A nanobody on the helices of a Spo0E-family phosphatase from Sulfobacillus

Target, an aspartyl-phosphate phosphatase Spo0E family protein (possibly one domain of a longer chain): MMSPLKSVAEYHRAIERIRILQGVLDTLAKMKGNMDPDVLAVSQEIDLYIVRVQQYWQSQCQKGAM

Starting nanobody, numbered sequentially along the chain shown: QVQLVESGGGLVQAGGSLRLSCAASGAISSIKAMTWFRQAPGKEREFVAAVFWDDGFTTYLPSVKGRFTISRDNAKNTVYLQMSSLKPEDTAVYYCGGNSKPYDFRAEDYDYWGQGTQVTVSS

Co-folded model of the target and the binder:
Amino acid sequence: MMSPLKSVAEYHRAIERIRILQGVLDTLAKMKGNMDPDVLAVSQEIDLYIVRVQQYWQSQCQKGAM
Amino acid sequence: QVQLVESGGGLVQAGGSLRLSCAASGAISSIKAMTWFRQAPGKEREFVAAVFWDDGFTTYLPSVKGRFTISRDNAKNTVYLQMSSLKPEDTAVYYCGGNSKPYDFRAEDYDYWGQGTQVTVSS
């Protein structure tokens, strides 16, 4: 379980890591097929980062929307 | 302008461990990531693990995650691949590659390669 994002800098790093993992995913999917366990695992890792980004935005909306 | 030299390969029994090293020299500031690939006979080079210079982010082929650890020593400009719980299917020539394109992990997209180091895992 990844810890929550705490800053704009961490948010930008998370976005960069999503881009990197998408590159790994695309490479593996081309070589091994979309249903390969390695491909599915990288896709799941990307999803975890996406959740962290969404949680960060929810946290920022609660602070700023008030 | 970048030279990469791999070492640490050898013959090992299944369940064993090896530590591979990749020493980098030259104009290494242009490299965004250092990556280990492997190539078994009759197969294409396969991504194994990468480490990024900027923040030390690491990523792994999921089937080696938990068994292999990539790390770097900035003072020596050296990247390591610690391999444990080795299996016969890990048998391959292991290559260290460097690239300036942070989102491409296909072998043809890498600018610099070492000569490779053979890892043979016997059953």
């Amino acid at each position: 379980m990844m810890s929550p994002l705490k800053s704009v800098a961490e948010y930008h790093r998370a976005i960069e890591r999503i881009r990197i993992l998408q590159g790994v995913l695309d490479t593996l999917a081309k070589m091994k097929g979309n249903m390969d366990p390695d491909v599915l695992a990288v896709s799941q890792e990307i999803d975890l980062y996406i959740v962290r980004v969404q949680q960060y935005w929810q946290s920022q909306c609660q602070k700023g929307a008030m | 302008q970048v030279q990469l030299v791999e070492s640490g390969g050898g013959l090992v029994q299944a369940g064993g461990s090896l530590r591979l090293s990749c020493a980098a020299s030259g104009a290494i500031s242009s490299i965004k990531a250092m990556t280990w690939f492997r190539q078994a006979p009759g197969k294409e080079r396969e991504f194994v693990a990468a480490v990024f210079w900027d923040d030390g982010f690491t990523t792994y082929l999921p089937s080696v995650k938990g068994r292999f650890t990539i790390s770097r020593d900035n003072a020596k400009n050296t990247v390591y691949l610690q391999m444990s719980s080795l299996k016969p299917e890990d048998t391959a020539v292991y290559y260290c590659g460097g690239n300036s394109k942070p989102y491409d992990f296909r072998a043809e997209d890498y600018d610099y390669w070492g000569q490779g180091t053979q890892v043979t895992v016997s059953s």

The site is a helical surface with a greasy centre and charged edges. Ile20, Leu21, Val24 and Leu28 of the target supply the hydrophobic part, while Glu16, Arg17, Arg19, Lys30, Lys32 and Asp38 surround it with charge.

The starting nanobody meets this surface with two loops and a stretch of framework. In CDR2, Phe52 rests on Ile20, Phe57 covers Arg17, Ile20 and Leu21, and Asp55 forms a salt bridge with Arg17. In CDR3, Tyr103 hydrogen-bonds to Glu16, Phe105 sits over Ile20, Gly23, Val24 and Thr27, and Arg106 lies against Thr27 near Lys30. From the framework, Glu46 pairs with Lys32, Phe47 touches Val24, and Leu61, Pro62 and Ser63 gather around Asp38. Every structure and every outcome here is a prediction model's opinion of the interface, not a laboratory measurement.

The first candidate combines two CDR3 mutations, Tyr103→Phe + Arg106→Gly, and its predicted binding is unchanged, so the starting design remains the parent. Phe103 still packs against Glu16, Arg19 and Ile20 of the target but gives up the hydrogen bond to Glu16. Gly106 only grazes Thr27 and no longer places a positive charge near Lys30. The lost contacts and the relieved charge clash may offset each other, though the pair cannot be separated.

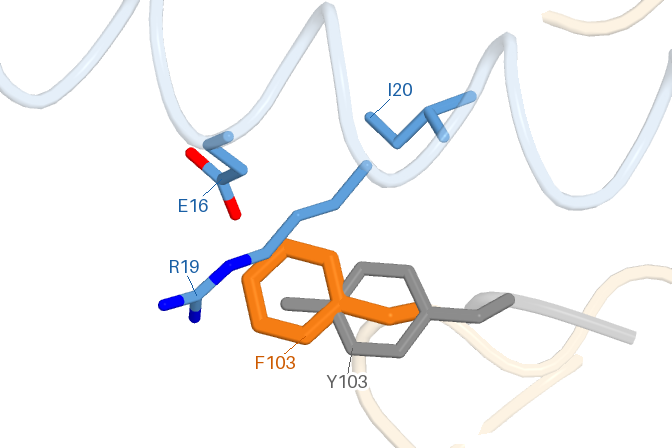
Tyr103→Phe near target residues Glu16, Arg19 and Ile20, with the old side chain in gray, the new one in orange and the target's residues in blue. Here and below, any dashes link polar atoms that lie close in one sampled model; only those that persist from model to model count as bonds in the text.

Next comes Phe57→Leu, a single mutation in CDR2. It leaves predicted binding unchanged, and the parent stays. Leu57 rests on Glu16 and Ile20 instead of Arg17, Ile20 and Leu21. Nearby, Asp55 loses its salt bridge with Arg17 and ends up close to Glu16, but the backbone of Thr58 now hydrogen-bonds to Arg17 and Thr59 packs on Ile20. These new contacts probably make up for the lost ones.

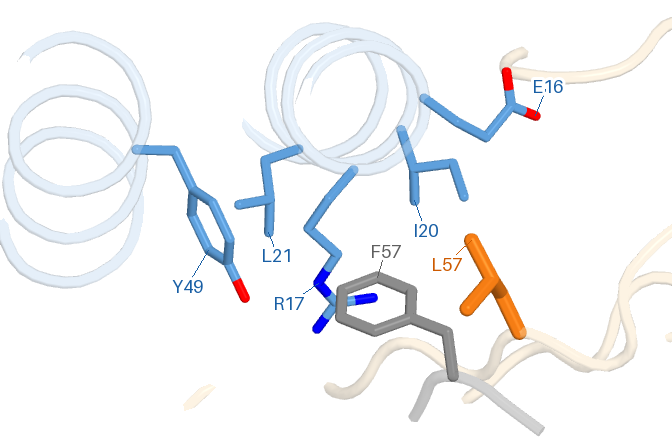
Phe57→Leu, with target residues Glu16, Arg17, Ile20, Leu21 and Tyr49.

Tyr103→Asp, in CDR3, is predicted to impair binding, and the parent is kept. In the parent, Tyr103 hydrogen-bonds to Glu16 and packs on Glu16, Arg19 and Ile20. The model finds no reliable placement for the Asp version, so its contacts cannot be read. The likely problem is charge: Asp brings a negative group, and no aromatic ring, to a spot beside the target's own Glu16.

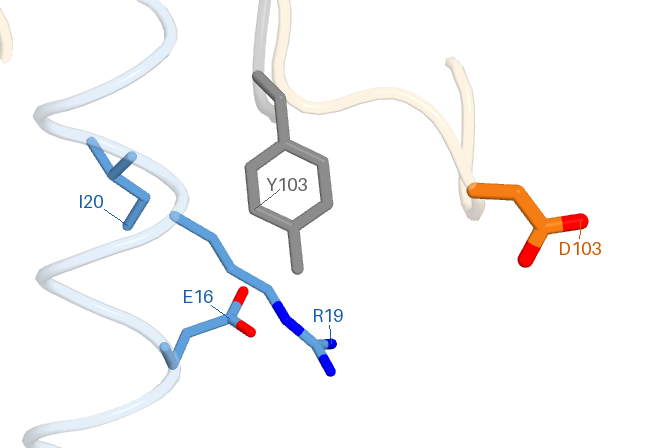
Tyr103→Asp laid onto the earlier design's pose, with target residues Glu16, Arg19 and Ile20.

The next candidate changes CDR2 at three places, Phe52→Tyr + Phe57→Ser + Thr59→Ser. Predicted binding is greatly reduced, and the parent stands. Phe52 had covered Ile20, Phe57 had covered Arg17, Ile20 and Leu21, and Thr59 had made only slight contact with Leu21 and Val24. No trustworthy pose emerges for the triple mutant. Serine at 57 is small and polar, a poor substitute for an aromatic ring over Ile20 and Leu21, but the three mutations are not tested apart.

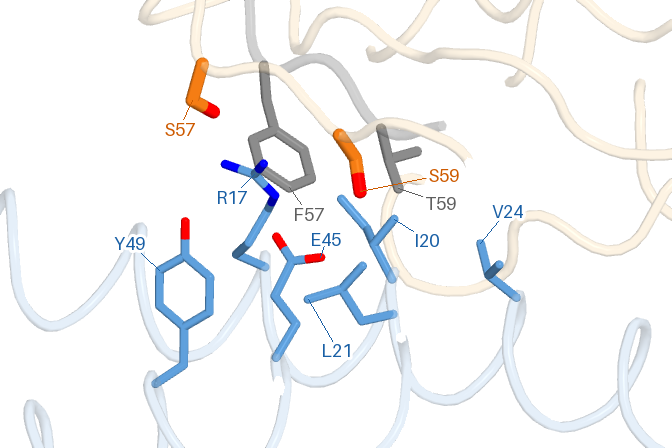
Phe57→Ser and Thr59→Ser, with target residues Arg17, Ile20, Leu21, Val24, Glu45 and Tyr49.

Pro102→Lys, in CDR3, is predicted to improve binding and becomes the new parent. Pro102 did little more than brush Ile20. Lys102 packs on Glu16 and forms a salt bridge with it, and the backbone of Arg106 gains a hydrogen bond to Thr27, while Asp55 loses its contact with Arg13. The opposite charges of Lys102 and Glu16 offer a simple explanation for the gain.

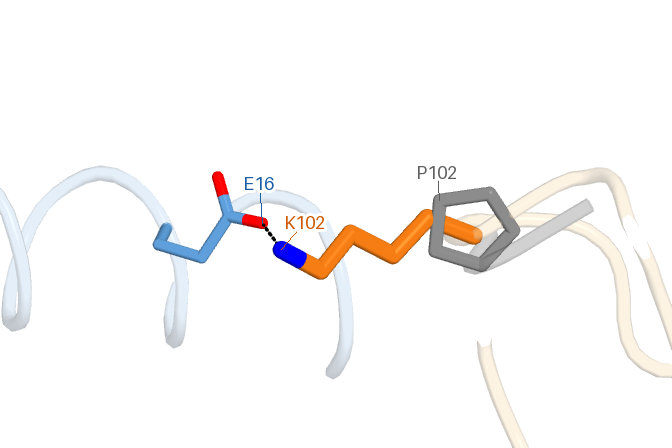
Pro102→Lys beside target residue Glu16.

On this new parent, Asp55→Tyr in CDR2 is expected to hurt binding badly, and it is not carried forward. Asp55 holds a salt bridge with Arg17 of the target. Tyrosine has no negative charge to replace it, and the model cannot place the mutant with any confidence. Loss of that ion pair is the likeliest cause.

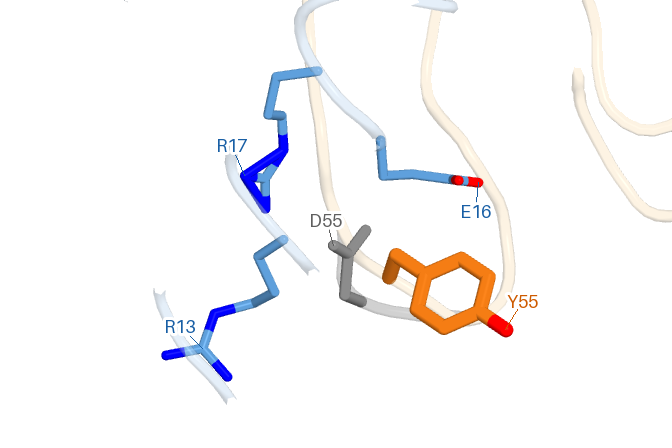
Asp55→Tyr laid onto the earlier design's pose, with target residues Arg13, Glu16 and Arg17.

Phe57→Tyr + Thr59→His + Phe105→Leu spans both loops, and predicted binding is reduced; the Lys102 parent remains. Tyr57 keeps Arg17 but loses Ile20, whereas His59 gains contact with Arg17 and Leu21. Leu105 holds on to Ile20 and Val24 but drops Gly23 and Thr27. Arg106 shifts from Thr27 to Gly23, losing its backbone hydrogen bond, and Tyr103 leaves Arg19. Leucine's smaller surface at 105 may be part of the cost, though the mutations came together.

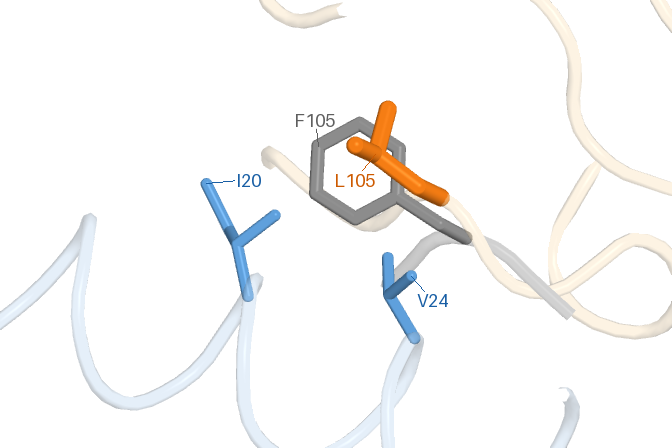
Phe105→Leu, with the old binder laid onto the new pose and target residues Ile20 and Val24.

The candidate with Phe57→Trp + Phe105→Ser + Arg106→Gly is also predicted to impair binding, so the parent does not change. Trp57 does well locally: it keeps Arg17 and Ile20, adds Leu21 and hydrogen-bonds to Tyr49. Ser105 and Gly106, however, have no lasting contact with the target, and Tyr103 loses both its hydrogen bond to Glu16 and its packing on Arg19. Losing the aromatic side chain at 105 plausibly outweighs the gain at 57.

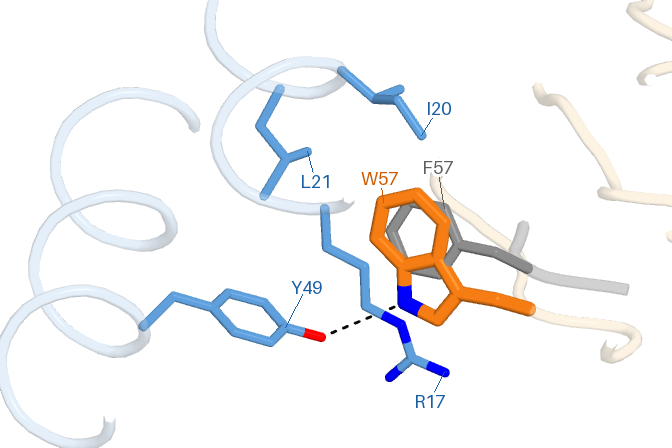
Phe57→Trp, with target residues Arg17, Ile20, Leu21 and Tyr49.

Arg106→Ser, tested alone in CDR3, leaves predicted binding unchanged, and the parent holds its place. The backbone hydrogen bond from position 106 to Thr27 survives. What disappears is the arginine side chain, with its packing on Thr27 and its positive charge near Lys30. One loss is favorable and the other is not, which may be why they balance.

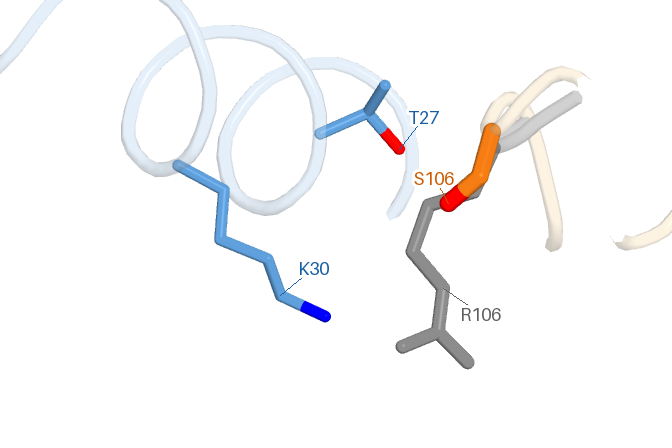
Arg106→Ser, with target residues Thr27 and Lys30.

Tyr103→Phe + Arg106→Thr gives improved predicted binding, and both mutations pass into the new parent. Phe103 keeps the packing on Glu16, Arg19 and Ile20 without the hydrogen bond to Glu16. Thr106 merely skims Thr27, giving up the backbone hydrogen bond there as well as the charge near Lys30. The listed contacts are mostly losses, so they do not explain the improvement.

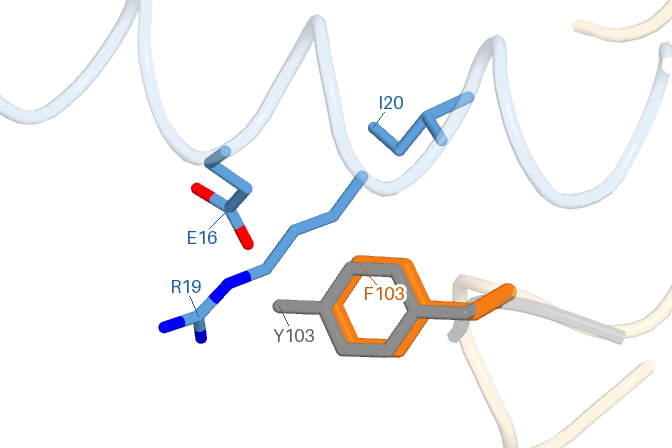
Tyr103→Phe, with target residues Glu16, Arg19 and Ile20.

Thr106→Arg then restores the original residue at that position while Phe103 stays. Binding is predicted to be reduced, and the parent keeps Thr106. Arg106 packs on Thr27 more fully than threonine does, but it again sits close to Lys30. Repulsion between the two positive charges may cost more than the packing returns in this setting.

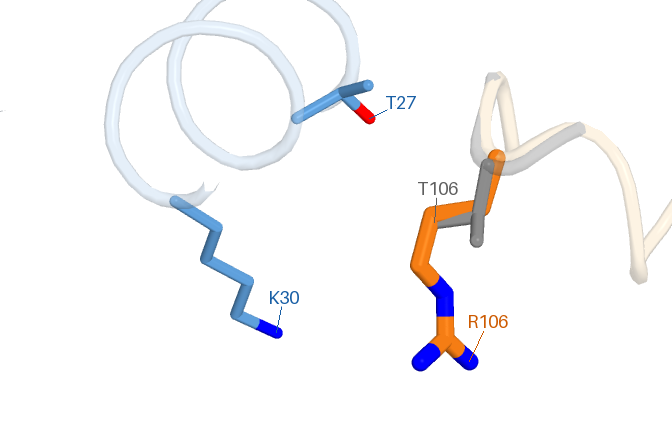
Thr106→Arg, with target residues Thr27 and Lys30.

Lys101→Asn + Phe103→Tyr + Asp109→Asn, all in CDR3, is predicted to improve binding, and the triple becomes the parent. Positions 101 and 109 have no stable contact with the target before or after. Tyr103 retains the packing on Glu16, Arg19 and Ile20 and adds hydrogen bonds to Glu16 and Arg19. Those bonds may well contribute, but the effect of the two asparagines is unresolved.

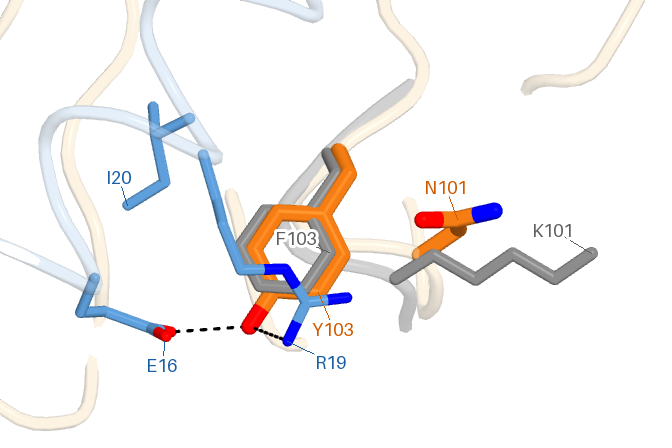
Phe103→Tyr and Lys101→Asn, with target residues Glu16, Arg19 and Ile20.

With Phe57→Ser + Asn99→Ser + Lys102→Pro, predicted binding is reduced and the parent is retained. Ser57 loses the packing on Arg17 and Ile20, and Pro102 gives up the salt bridge with Glu16 for a glancing touch on Ile20. Position 99 makes no lasting contact either way, and a new backbone hydrogen bond from Thr58 to Arg17 does not rescue the candidate. Losing a ring and an ion pair together fits the result, without showing which matters more.

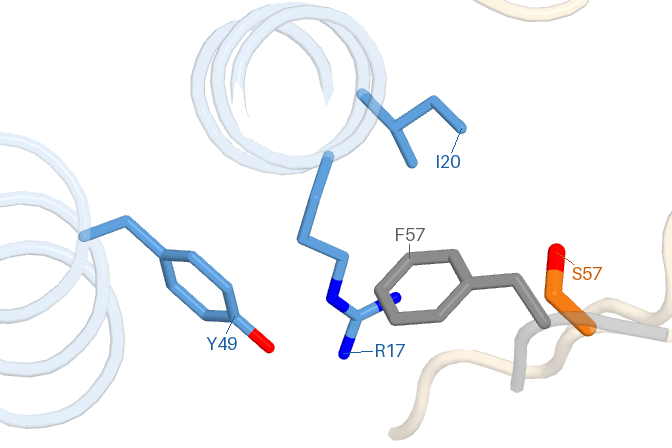
Phe57→Ser, with target residues Arg17, Ile20 and Tyr49.

Tyr103→Glu is expected to hurt binding, and the parent is unchanged. Glu103 still packs on Arg19 but loses Ile20, its packing on Glu16 and both hydrogen bonds, while Asp55 moves close to Glu16. As with aspartate earlier, a negative side chain beside Glu16 is probably unfavorable, and the nearby Arg19 does not appear to compensate.

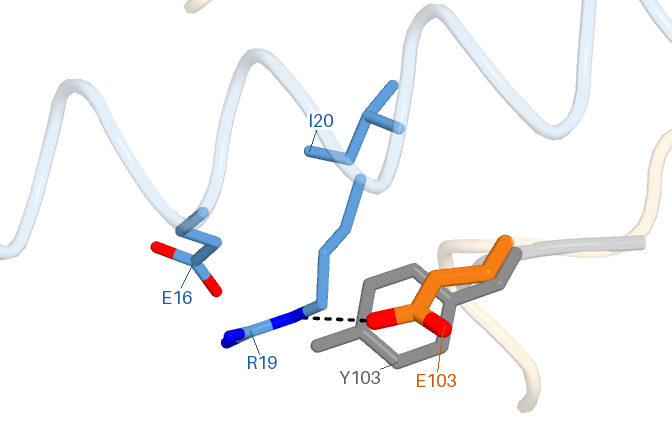
Tyr103→Glu, with target residues Glu16, Arg19 and Ile20.

Ala33→Val + Phe57→Tyr + Thr106→Arg touches all three CDRs. Predicted binding is improved, and this candidate becomes the parent. Val33 in CDR1 has no steady contact with the target, as was true of Ala33. Tyr57 packs on Arg17 and Ile20 just as phenylalanine did. Arg106 returns near Lys30, this time with its backbone hydrogen-bonded to Thr27. That bond may help offset the charge clash, but the contacts do not settle which mutation matters.

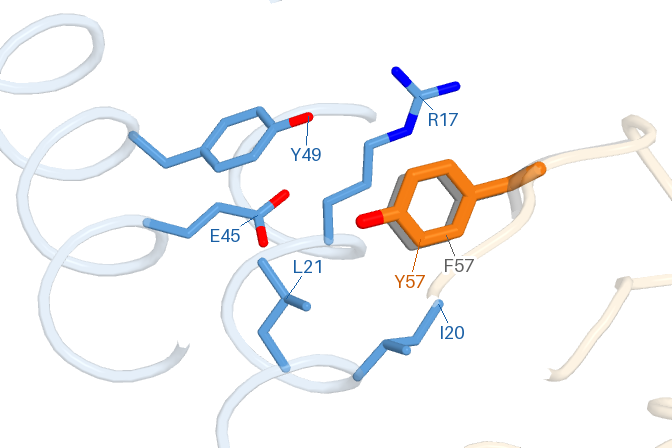
Phe57→Tyr, with target residues Arg17, Ile20, Leu21, Glu45 and Tyr49.

Asp55→Gln + Tyr57→Leu + Tyr103→Trp is predicted to impair binding severely, and the parent stays. The parent residues supply the salt bridge with Arg17, the packing on Arg17 and Ile20, and the hydrogen bond to Glu16. No dependable pose is found for the mutant. Glutamine is neutral and cannot restore the ion pair with Arg17, which is a likely contributor.

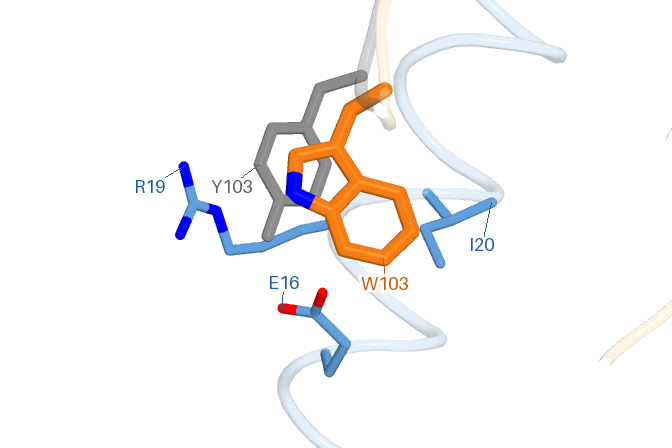
Tyr103→Trp laid onto the earlier design's pose, with target residues Glu16, Arg19 and Ile20.

For Tyr57→Arg + Thr59→Tyr + Tyr103→Trp, predicted binding is again much reduced, and the parent is kept. Tyr57 had packed on Arg17 and Ile20, Thr59 had just reached Leu21 and Val24, and Tyr103 had bonded to Glu16. The model again fails to settle on a pose. Arg57 would bring positive charge toward Arg17, a plausible but unisolated fault.

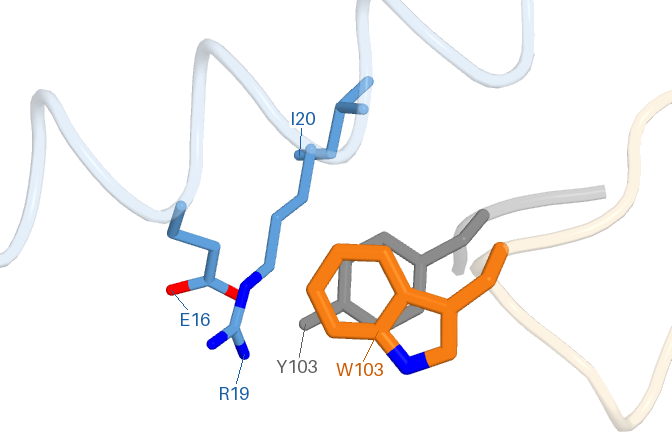
Tyr103→Trp, with target residues Glu16, Arg19 and Ile20.

Tyr57→Ile + Phe105→Gln leaves predicted binding far weaker, and the parent is not replaced. Ile57 keeps Arg17 but loses Ile20. Gln105 keeps only Val24, giving up Ile20, Gly23 and Thr27, and Asp55 loses its salt bridge with Arg17. A polar glutamine suits this hydrophobic patch poorly, which probably contributes.

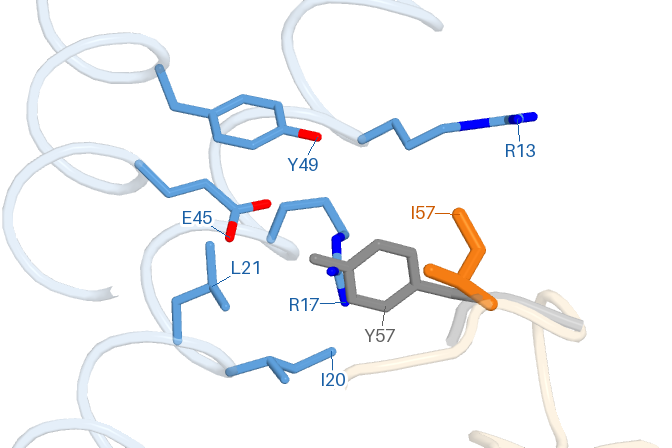
Tyr57→Ile, with target residues Arg13, Arg17, Ile20, Leu21, Glu45 and Tyr49.

The overall best is therefore the candidate that introduced Val33, Tyr57 and Arg106. It differs from the starting design by Ala33→Val + Phe57→Tyr + Lys101→Asn + Pro102→Lys + Asp109→Asn, and its predicted binding is improved by a large margin. Positions 103 and 106 have returned to their original Tyr and Arg.

Final nanobody: QVQLVESGGGLVQAGGSLRLSCAASGAISSIKVMTWFRQAPGKEREFVAAVFWDDGYTTYLPSVKGRFTISRDNAKNTVYLQMSSLKPEDTAVYYCGGNSNKYDFRAENYDYWGQGTQVTVSS

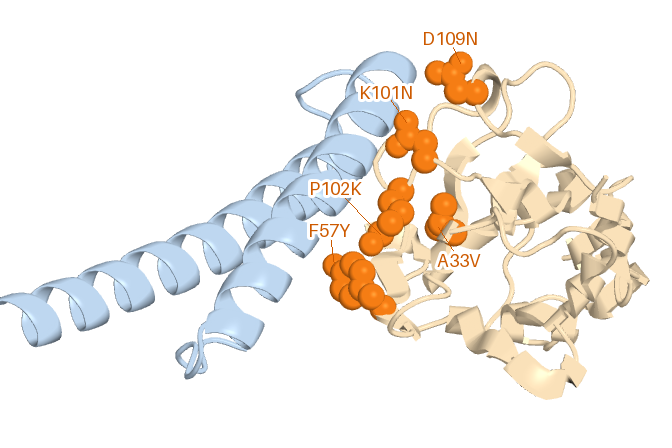
The whole final complex, with the target in pale blue, the binder in pale orange and the side chains that differ from the start as orange spheres.

What the predictions favor on this target is a hydrophobic core with charges matched around it. The clearest single gain is a positive side chain at 102, where lysine meets Glu16. Position 55 appears to need a negative charge for Arg17: tyrosine alone is strongly unfavorable, and glutamine fails within a triple. At 103, an aromatic ring that reaches Glu16, Arg19 and Ile20 works as Tyr or Phe, whereas Asp and Glu each hurt on their own. Trp appears only in failing combinations, so it remains in doubt.

Position 57 favors a sizeable hydrophobic or aromatic side chain over Arg17 and Ile20. Tyr is in the best design and Leu alone was neutral in the starting one, while Ser, Arg and Ile appear only in combinations that lose. Phe105 looks best left alone over Ile20, Gly23, Val24 and Thr27, since every candidate replacing it does worse, though never as a single mutation. Position 106 is tolerant and depends on its surroundings; a positive charge there faces Lys30. The framework contacts to Val24, Leu28, Lys32, Asp38, Ala41 and Val42 persist in the final design but were never varied, so their importance is untested. Above all, avoid negative charge beside Glu16, loss of the negative charge facing Arg17, and small or polar side chains over the Ile20 and Val24 patch.